# Editing an antibody against a Lapidilactobacillus HMA domain-containing protein

The target is an HMA domain-containing protein from Lapidilactobacillus: MEQLTITLEPLACQSCFEQIQDALEQQPGVGEVAAYFKTNKLVIQFNLKSTSDAELEKVVTSMGYNVAKTSVAR

The starting antibody Fv, with its heavy chain (HC) and light chain (LC) each numbered sequentially: VH: QITLKESGPTLVKPTQTLTLTCTVSGFSLTSAFVHWIRQPPGKALEWLGVISILGVTRYNAAFMSRLTITKDNSKNQVVLTMNNMDPVDTATYYCARDLLGRPAFDYWGQGTLVTVSS VL: DIQMTQSPSSLSASVGDRVTITCKASQDVNIGVAWYQQKPGKAPKLLIYDASTRHTGVPDRFSGSGYGTDFTFTISSLQPEDIATYFCQQGYSFPFTFGQGTKLEIK

The predicted pose of the binder on its target:
């Protein structure tokens, strides 16, 4: 599994992160999703054969959230 | 013009299953979350649950054993199913749109009163 | 669950008065509070979200403030059409919860 970290533009709601977390967890090839509300981060375990960091970022932006940066670790 | 409209039975007997349909217009269910919220007569609003743009649901734990929310994006419909209705479930039921990125409800249906009695 | 405690439960004021309603959250909700107007037999109407941001088309006389647990909703100059019940709502954490409401009447 690869790891994607998405940092969002600041948000003031835990429920926003939970909604994004729920949506990411429904994506093919996504394992565990952790939301870090205090640092505006989502950490996503994913399988490159089923999805990509670009596809997962698009899920977040299509929900209307602004992504400040991303990083991928293997 | 953004609209939501609830439809379904207005009278249900105890133990029966309630099914309500929210029909939306002026926006796509692929770009907005829809919530179900009810208001018992003379009482505060109660949040029941939500269905996300991708069909992921969350329910209020007080109701989750008997709630199901589904949707059909092509029909612009969100469906609430609530099992084992009781007279205390008598309320006006609303569907409402999430204000994008802000968990507040910017558009509401007119509501439908559901009465649960023998 | 986060409880939203609203006060007062009812109030009566004259046209032109400044009206203030408060809402207290049982836990920190940051700015995740919205305020609604509800008239009898009608669905709630969103007035304020994110504690202080007016929704599109809402008159300037409606305002909100607060952070954390203490929130205030104000009507700066009461109009006859403002007769309604007003509710706060937190959207910070699931489940979303609402205040019991404040019934506003005109003298």
């Amino acid at each position: 599994m690869e790891q994607l970290t998405i940092t969002l533009e600041p948000l003031a709601c835990q429920s926003c992160f939970e909604q994004i977390q729920d949506a990411l967890e429904q994506q093919p090839g996504v394992g565990e999703v952790a939301a870090y509300f205090k640092t505006n981060k989502l950490v996503i375990q994913f399988n490159l054969k089923s999805t990509s960091d670009a596809e997962l970022e698009k899920v977040v932006t299509s929900m209307g959230y602004n992504v400040a940066k991303t990083s991928v670790a293997r | 013009q953004i609209t939501l409209k609830e439809s379904g039975p207005t009278l249900v007997k105890p133990t029966q299953t309630l099914t309500l349909t929210c029909t939306v217009s002026g926006f796509s269910l692929t770009s907005a979350f829809v919530h179900w919220i009810r208001q018992p007569p003379g009482k505060a609003l109660e949040w029941l649950g939500v269905i996300s743009i991708l069909g992921v649901t969350r329910y209020n734990a007080a109701f989750m054993s008997r709630l199901t929310i589904t949707k059909d994006n092509s029909k612009n419909q969100v469906v609430l199913t609530m099992n084992n209705m009781d007279p205390v479930d008598t309320a006006t039921y609303y569907c409402a749109r999430d204000l994008l990125g802000r968990p507040a409800f910017d558009y509401w249906g007119q509501g439908t009163l559901v009465t649960v009695s023998s | 669950d986060i409880q939203m405690t609203q006060s007062p439960s009812s109030l009566s004021a004259s046209v032109g008065d400044r009206v203030t309603i408060t809402c207290k959250a049982s836990q920190d909700v940051n700015i995740g509070v919205a305020w609604y107007q509800q008239k009898p037999g009608k669905a709630p109407k969103l007035l304020i979200y994110d504690a202080s941001t007016r929704h599109t088309g809402v008159p300037d006389r409606f305002s909100g403030s607060g952070y954390g647990t203490d929130f205030t909703f104000t009507i700066s100059s009461l109009q006859p059409e403002d007769i309604a019940t007003y509710f706060c709502q937190q959207g910070y954490s699931f489940p979303f919860t609402f205040g019991q409401g404040t019934k506003l009447e005109i003298k």

All structures and binding effects below are computed predictions, and experiments might tell a different story.

1. What do HC R58D/L100I/G101A and LC Y92F do together? Predicted affinity increases, and this candidate becomes the incumbent, the design that further edits build on. HC Arg58 forms salt bridges with target Glu18 and Asp22, whereas Asp58 hydrogen-bonds to target Gln19. HC Ala101 rests against target Leu11 and makes a backbone hydrogen bond with Ala12, where glycine only skims the surface. HC position 100 stays marginal. LC Phe92 keeps the backbone bonds to target Gln14 and Ser15, but lacks tyrosine's additional bond to Gln14 and its packing against Ala12 and Cys13. The pose also shifts, and no single edit can take the credit.

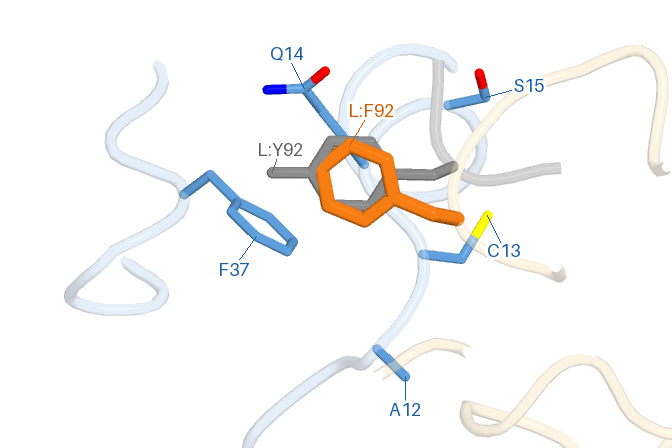
LC Y92F, with the old side chain in gray, the new one in orange, and target Ala12, Cys13, Gln14, Ser15 and Phe37 in blue. Each close-up shows one of several predicted models, with close polar atoms joined by dashes; a bond that most other predictions lack is treated as absent in the text.

2. How does LC D50I/G91K/F92Y/F94T fare? Predicted affinity decreases sharply. In the incumbent, LC Asp50 and Gly91 lightly brush target Ala12, while LC Phe92 and Phe94 hold Gln14 and Ser15 at the start of a target helix. The candidate has no reliable pose, so its new contacts are unknown. Lysine may be hard to fit where glycine sits, but any of the four edits could contribute.

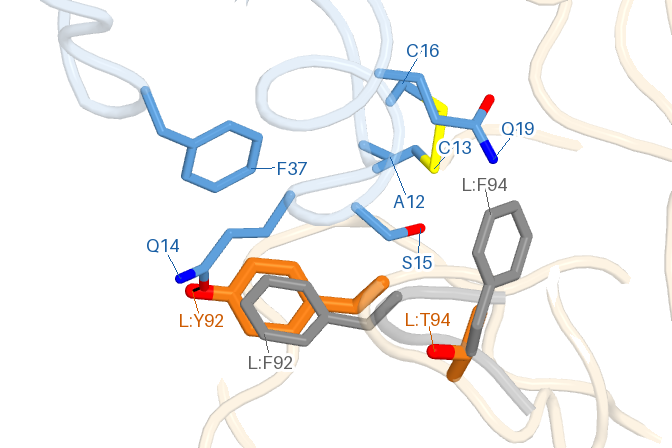
LC F92Y/F94T near target Gln14, Ser15, Gln19 and Phe37.

3. What happens with HC I100P? Predicted affinity is essentially unchanged, and the incumbent stays. HC Ile100, in CDR-H3, only grazes target Gly64, and proline makes similarly faint contact with target Cys16, Gly64 and Tyr65. Proline restricts the backbone and has no amide hydrogen to donate, so the loop appears to tolerate both constraints here.

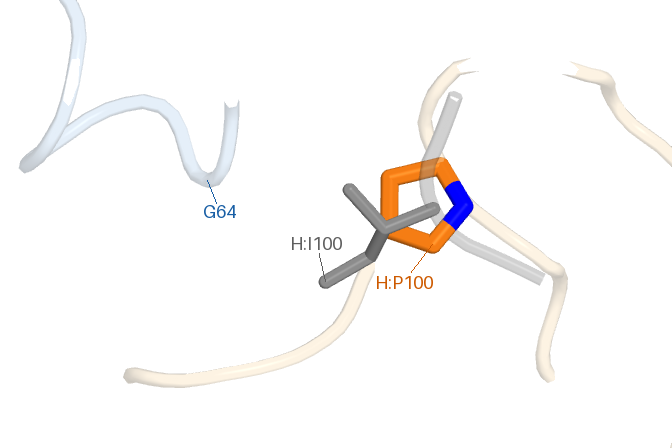
HC I100P beside target Gly64.

4. What comes of combining HC I100L/R102P with LC F92Y/F96Y? The result is a large decrease in predicted affinity. Before the edits, HC Ile100 and Arg102 lie at the fringe, near target Gly64 and Pro10, while LC Phe92 meets target Gln14 and Phe37, and LC Phe96 meets Cys13. Afterwards the antibody cannot be placed with confidence. A proline next to HC Pro103 could distort the loop, or an added hydroxyl could lack a partner, but this candidate cannot separate those possibilities.

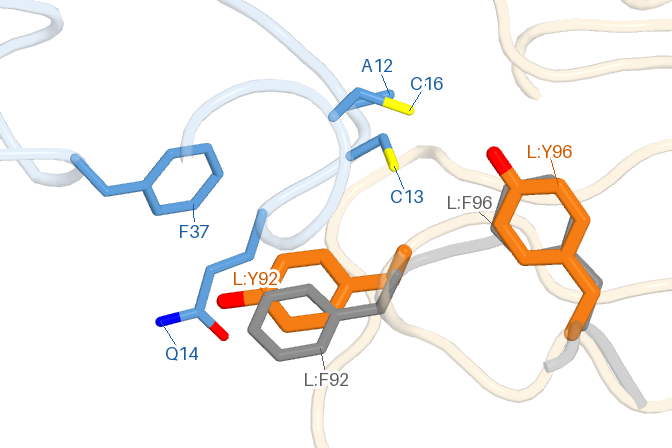
LC F92Y/F96Y with target Cys13, Gln14, Cys16 and Phe37.

5. How does LC F92M, a flexible chain in place of a ring, compare? Predicted affinity decreases. Methionine keeps this CDR-L3 position's backbone bonds to target Gln14 and Ser15 and still lies against Gln14 and Phe37. Next door, however, LC Ser93 loses its hydrogen bond to target Ser15. The rigid ring may help hold the loop in a shape that supports that bond.

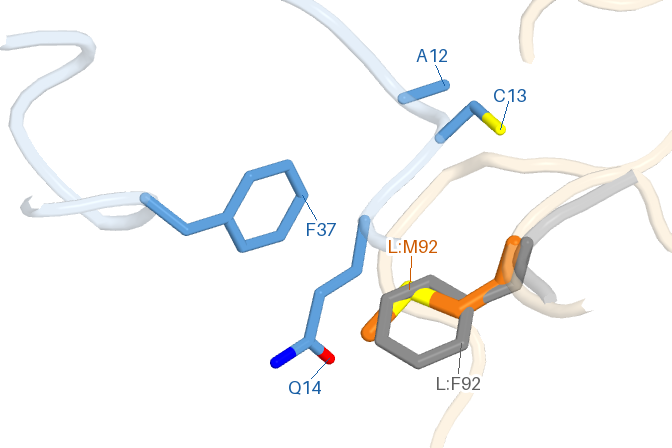
LC F92M among target Ala12, Cys13, Gln14 and Phe37.

6. What about HC L54W with LC F92Q/S93Q/F94N? Predicted affinity decreases steeply. HC Leu54 ordinarily sits against target Ser62 and Met63, and all three LC residues hydrogen-bond to target Ser15. No dependable pose emerges to show what replaces those contacts. Trading two aromatic rings for polar amides plausibly costs packing surface, although the bulky tryptophan could also matter.

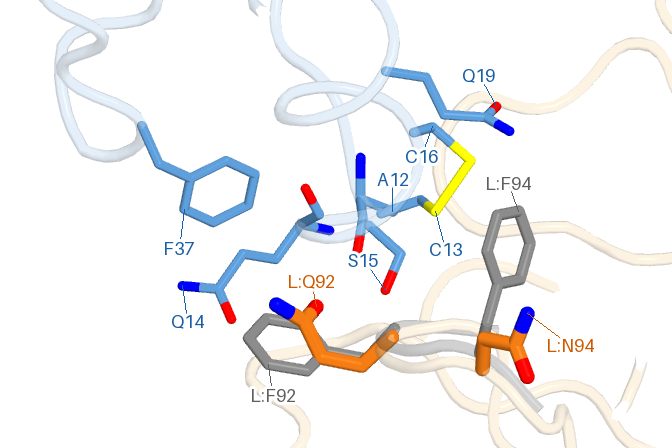
LC F92Q/F94N, laid onto the incumbent's pose, near target Gln14, Ser15, Gln19 and Phe37.

7. Does LC F92L make a difference? Yes, predicted affinity decreases. Leucine preserves the backbone bonds to target Gln14 and Ser15 and the contacts with Gln14 and Phe37. LC Phe94 gains contact with target Cys16, but two hydrogen bonds disappear: HC Asp58 to target Gln19, and LC Ser93 to target Ser15. Methionine loses the latter too, which suggests that phenylalanine's shape matters beyond its hydrophobicity.

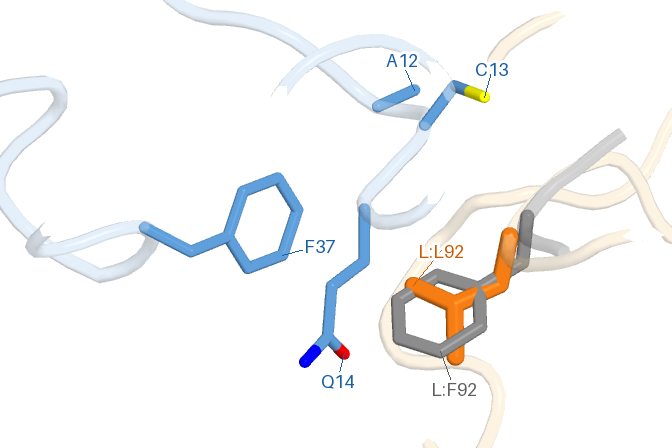
LC F92L alongside target Ala12, Cys13, Gln14 and Phe37.

8. Where do HC I100G/A101Y and LC G32V/F94D lead? They bring a large decrease in predicted affinity. In the incumbent, HC Ala101 engages target Leu11 and Ala12, LC Phe94 engages target Ser15, and the other two residues hardly reach the target. The candidate's placement is too uncertain to read. It alters loop flexibility, bulk and charge at once, so the loss cannot be assigned to any one edit.

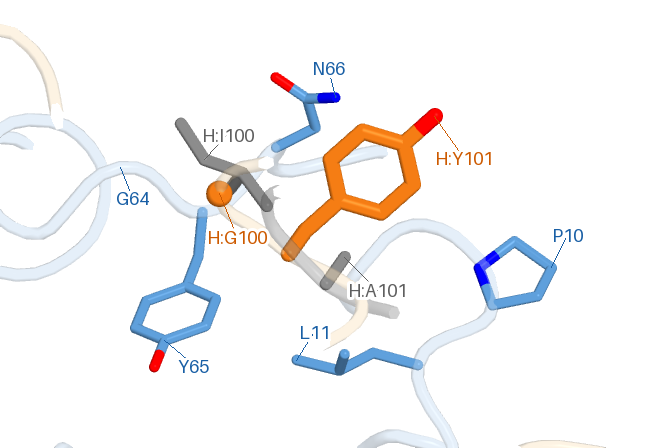
HC I100G/A101Y near target Pro10, Leu11, Gly64, Tyr65 and Asn66.

9. What is the effect of HC I100T? Predicted affinity decreases, and the pose becomes uncertain. Threonine is branched like isoleucine, but smaller and polar. Since proline is tolerated, this position may prefer a nonpolar side chain, though isoleucine's faint contact with target Gly64 does not explain the loss.

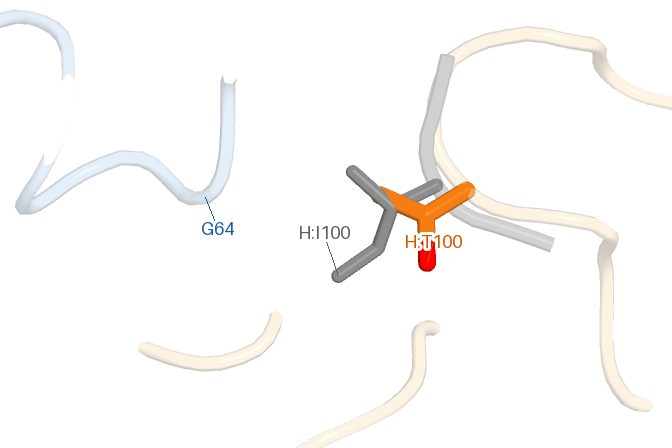
HC I100T next to target Gly64.

10. How does the interface respond to HC A101F? Predicted affinity decreases. Phenylalanine retains alanine's contact with target Leu11 and its backbone bond to Ala12, and it also reaches target Gly64, Tyr65 and Asn66. Elsewhere, HC Asp58 loses its hydrogen bond to target Gln19. Accommodating the ring may disturb the rest of the interface, so more local contact need not mean a better overall fit.

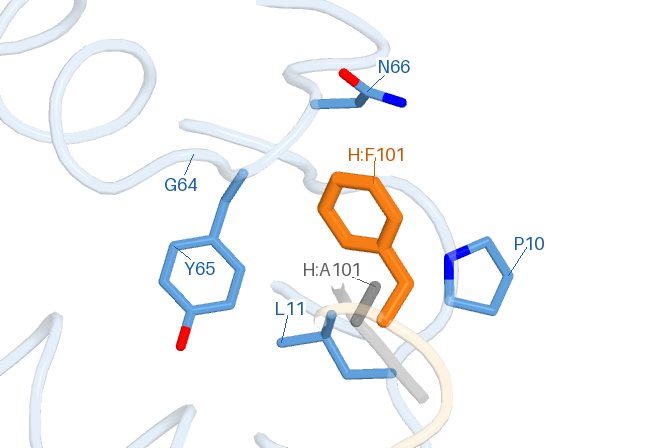
HC A101F with target Pro10, Leu11, Gly64, Tyr65 and Asn66.

11. What does LC F94T do on its own? It decreases predicted affinity. LC Phe94 lies against target Ser15 and hydrogen-bonds to it through the backbone, whereas the threonine candidate yields no trustworthy pose. Threonine has the same backbone groups available, so the likely cost is the missing ring, either as a packing surface or as a support for the loop.

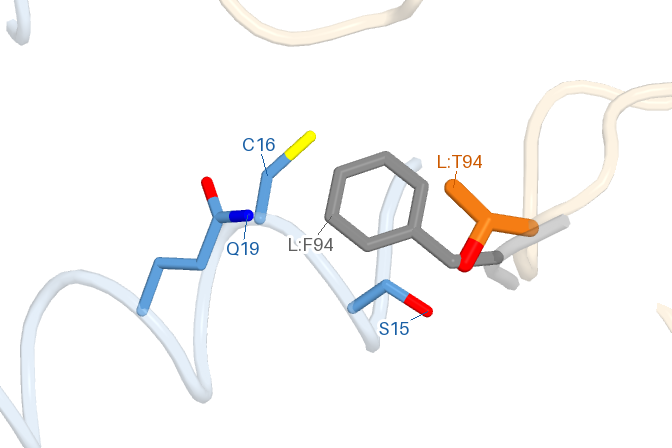
LC F94T beside target Ser15, Cys16 and Gln19.

12. How do HC L54G/D58L and LC G32Y/F94L work out? Predicted affinity decreases greatly. The original HC residues contact target Ser62, Met63 and Gln19, while LC Gly32 skims target Ala12 and LC Phe94 holds Ser15. The new contacts cannot be established. Glycine removes a packing side chain, leucine cannot make aspartate's side-chain hydrogen bonds, and tyrosine needs much more room than glycine, so there are several possible causes besides the lost LC ring.

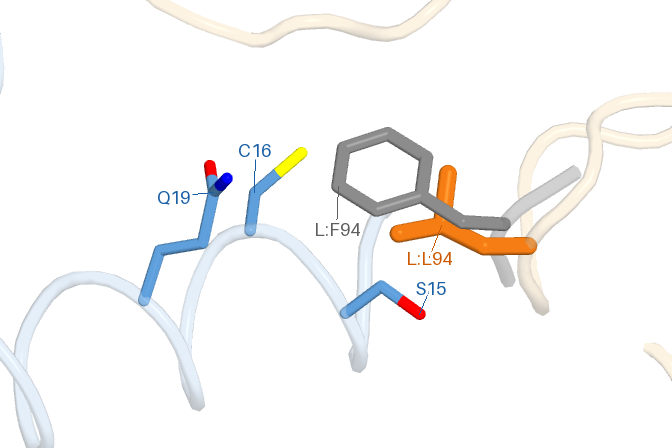
LC F94L, overlaid on the incumbent's pose, with target Ser15, Cys16 and Gln19.

13. What follows from HC L54F/I100G plus LC F92Y/F94Y? Predicted affinity decreases. HC Phe54 keeps leucine's contact with target Met63 and exchanges Ser62 for Ala23 and Val59. HC Gly100 gains a backbone hydrogen bond to target Tyr65, and LC Tyr94 adds a hydrogen bond to target Gln19. However, LC Tyr92 lacks the backbone bond to target Ser15, and HC Ala101 loses its own to target Ala12. Those losses may outweigh the gains, though the individual effects remain unresolved.

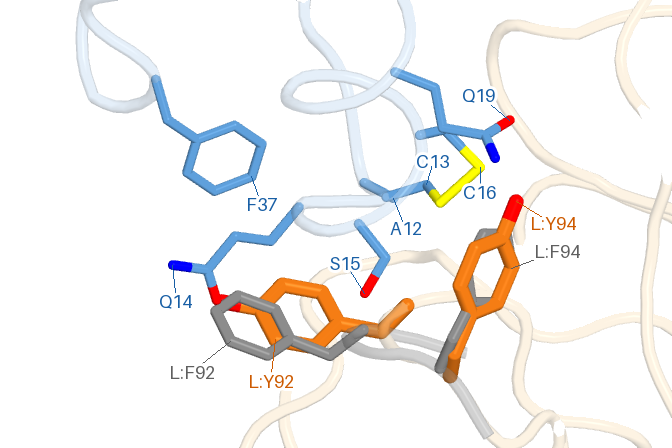
LC F92Y/F94Y near target Gln14, Ser15, Gln19 and Phe37.

14. What happens when HC P103L puts leucine into CDR-H3? Predicted affinity decreases sharply. HC Pro103 nestles against target Cys13, in the loop just before the helix, and with leucine no convincing pose is found. Proline offers a compact nonpolar surface while constraining the backbone. Leucine is also nonpolar, so the trouble probably lies in its size or the freedom it gives the loop.

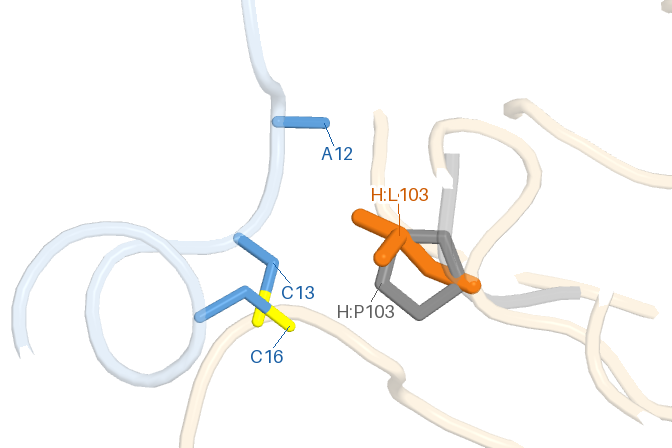
HC P103L beside target Ala12, Cys13 and Cys16.

15. And a polar residue at the same site, HC P103Q? Again there is a large decrease in predicted affinity. No reliable pose shows whether glutamine can replace proline's contact with target Cys13. With both a polar and a nonpolar replacement faring poorly, the simplest inference is that this site depends on proline's particular geometry.

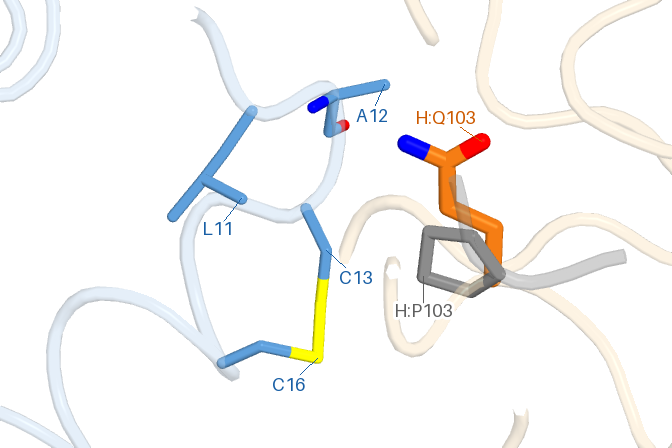
HC P103Q among target Leu11, Ala12, Cys13 and Cys16.

16. What does reversing a charge with HC D58R do? Predicted affinity increases greatly, and this candidate becomes the incumbent. Restoring the starting arginine in CDR-H2 replaces a hydrogen bond to target Gln19 with salt bridges to Glu18 and Asp22, about one helical turn apart. The pose shifts, bringing HC Phe33 against target Gln19 and HC Val56 against target Asp22 and Ala23. HC Ala101 gives up its bond to target Ala12, as do LC Ser93 and Phe94 their bonds to target Ser15. Matching an acidic patch with a long, positive side chain apparently more than compensates. This also suggests that the first candidate improves despite HC R58D.

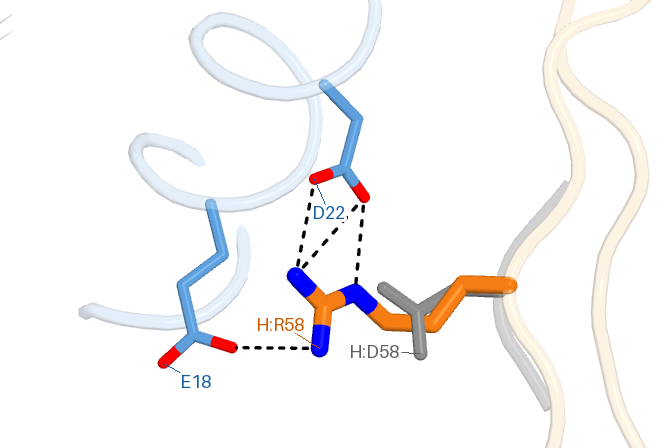
HC D58R with target Glu18 and Asp22, showing the old binder laid onto the new pose.

17. How does LC G32V fare by itself? Predicted affinity increases, and the edit joins the incumbent. LC Gly32, in CDR-L1, has no consistent contact with the target, whereas valine fits against target Ala12 and Cys13. LC Phe92 loses its own contact with Cys13. A small hydrophobic side chain probably fills spare room beside this target loop. The same edit appears in candidate 8, with three others and a different incumbent, which shows how a poor combination can contain an edit that helps in another setting.

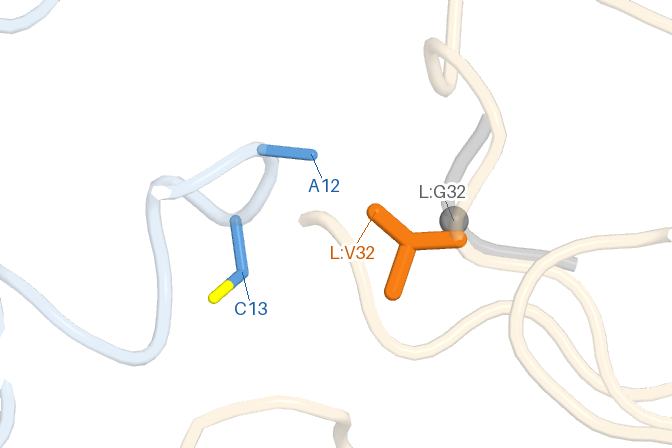
LC G32V next to target Ala12 and Cys13.

The best design overall is candidate 17, which carries HC L100I/G101A and LC G32V/Y92F and has much higher predicted affinity than the start. Its interface is modelled with moderate confidence.

Its sequence is: VH: QITLKESGPTLVKPTQTLTLTCTVSGFSLTSAFVHWIRQPPGKALEWLGVISILGVTRYNAAFMSRLTITKDNSKNQVVLTMNNMDPVDTATYYCARDLIARPAFDYWGQGTLVTVSS VL: DIQMTQSPSSLSASVGDRVTITCKASQDVNIVVAWYQQKPGKAPKLLIYDASTRHTGVPDRFSGSGYGTDFTFTISSLQPEDIATYFCQQGFSFPFTFGQGTKLEIK

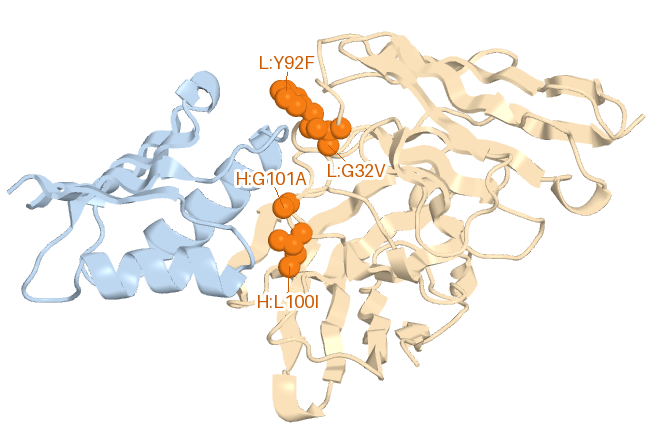
The whole final complex, with the target in pale blue, the binder in pale orange, and side chains that differ from the start as orange spheres.

The predictions favor a binder that pairs a positive charge with the target's acidic helix face. Arginine at HC 58, reaching target Glu18 and Asp22, gives the largest gain from any single edit. Around it, HC Phe33, Ile53, Leu54 and Val56 supply nonpolar surface against target Gln19, Asp22, Ala23, Gln26 and Met63, though none of these four is tested alone.

At the target's Ala12 and Cys13 loop, the predictions favor compact nonpolar residues: proline at HC 103 and valine at LC 32. Near target Tyr65, they favor alanine over phenylalanine at HC 101 and isoleucine over threonine at HC 100, where proline is also tolerated in the earlier pose. At the start of the target helix, the backbone of LC Gly91 and Phe92 provides hydrogen bonds to Ser15, with Phe92 also bonding to Gln14, and phenylalanine beats each single replacement tried at LC 92 and 94.

The changes to avoid, by these predictions, are aspartate at HC 58, replacing HC Pro103, a bulky ring at HC 101, and removing the aromatic rings at LC 92 or 94.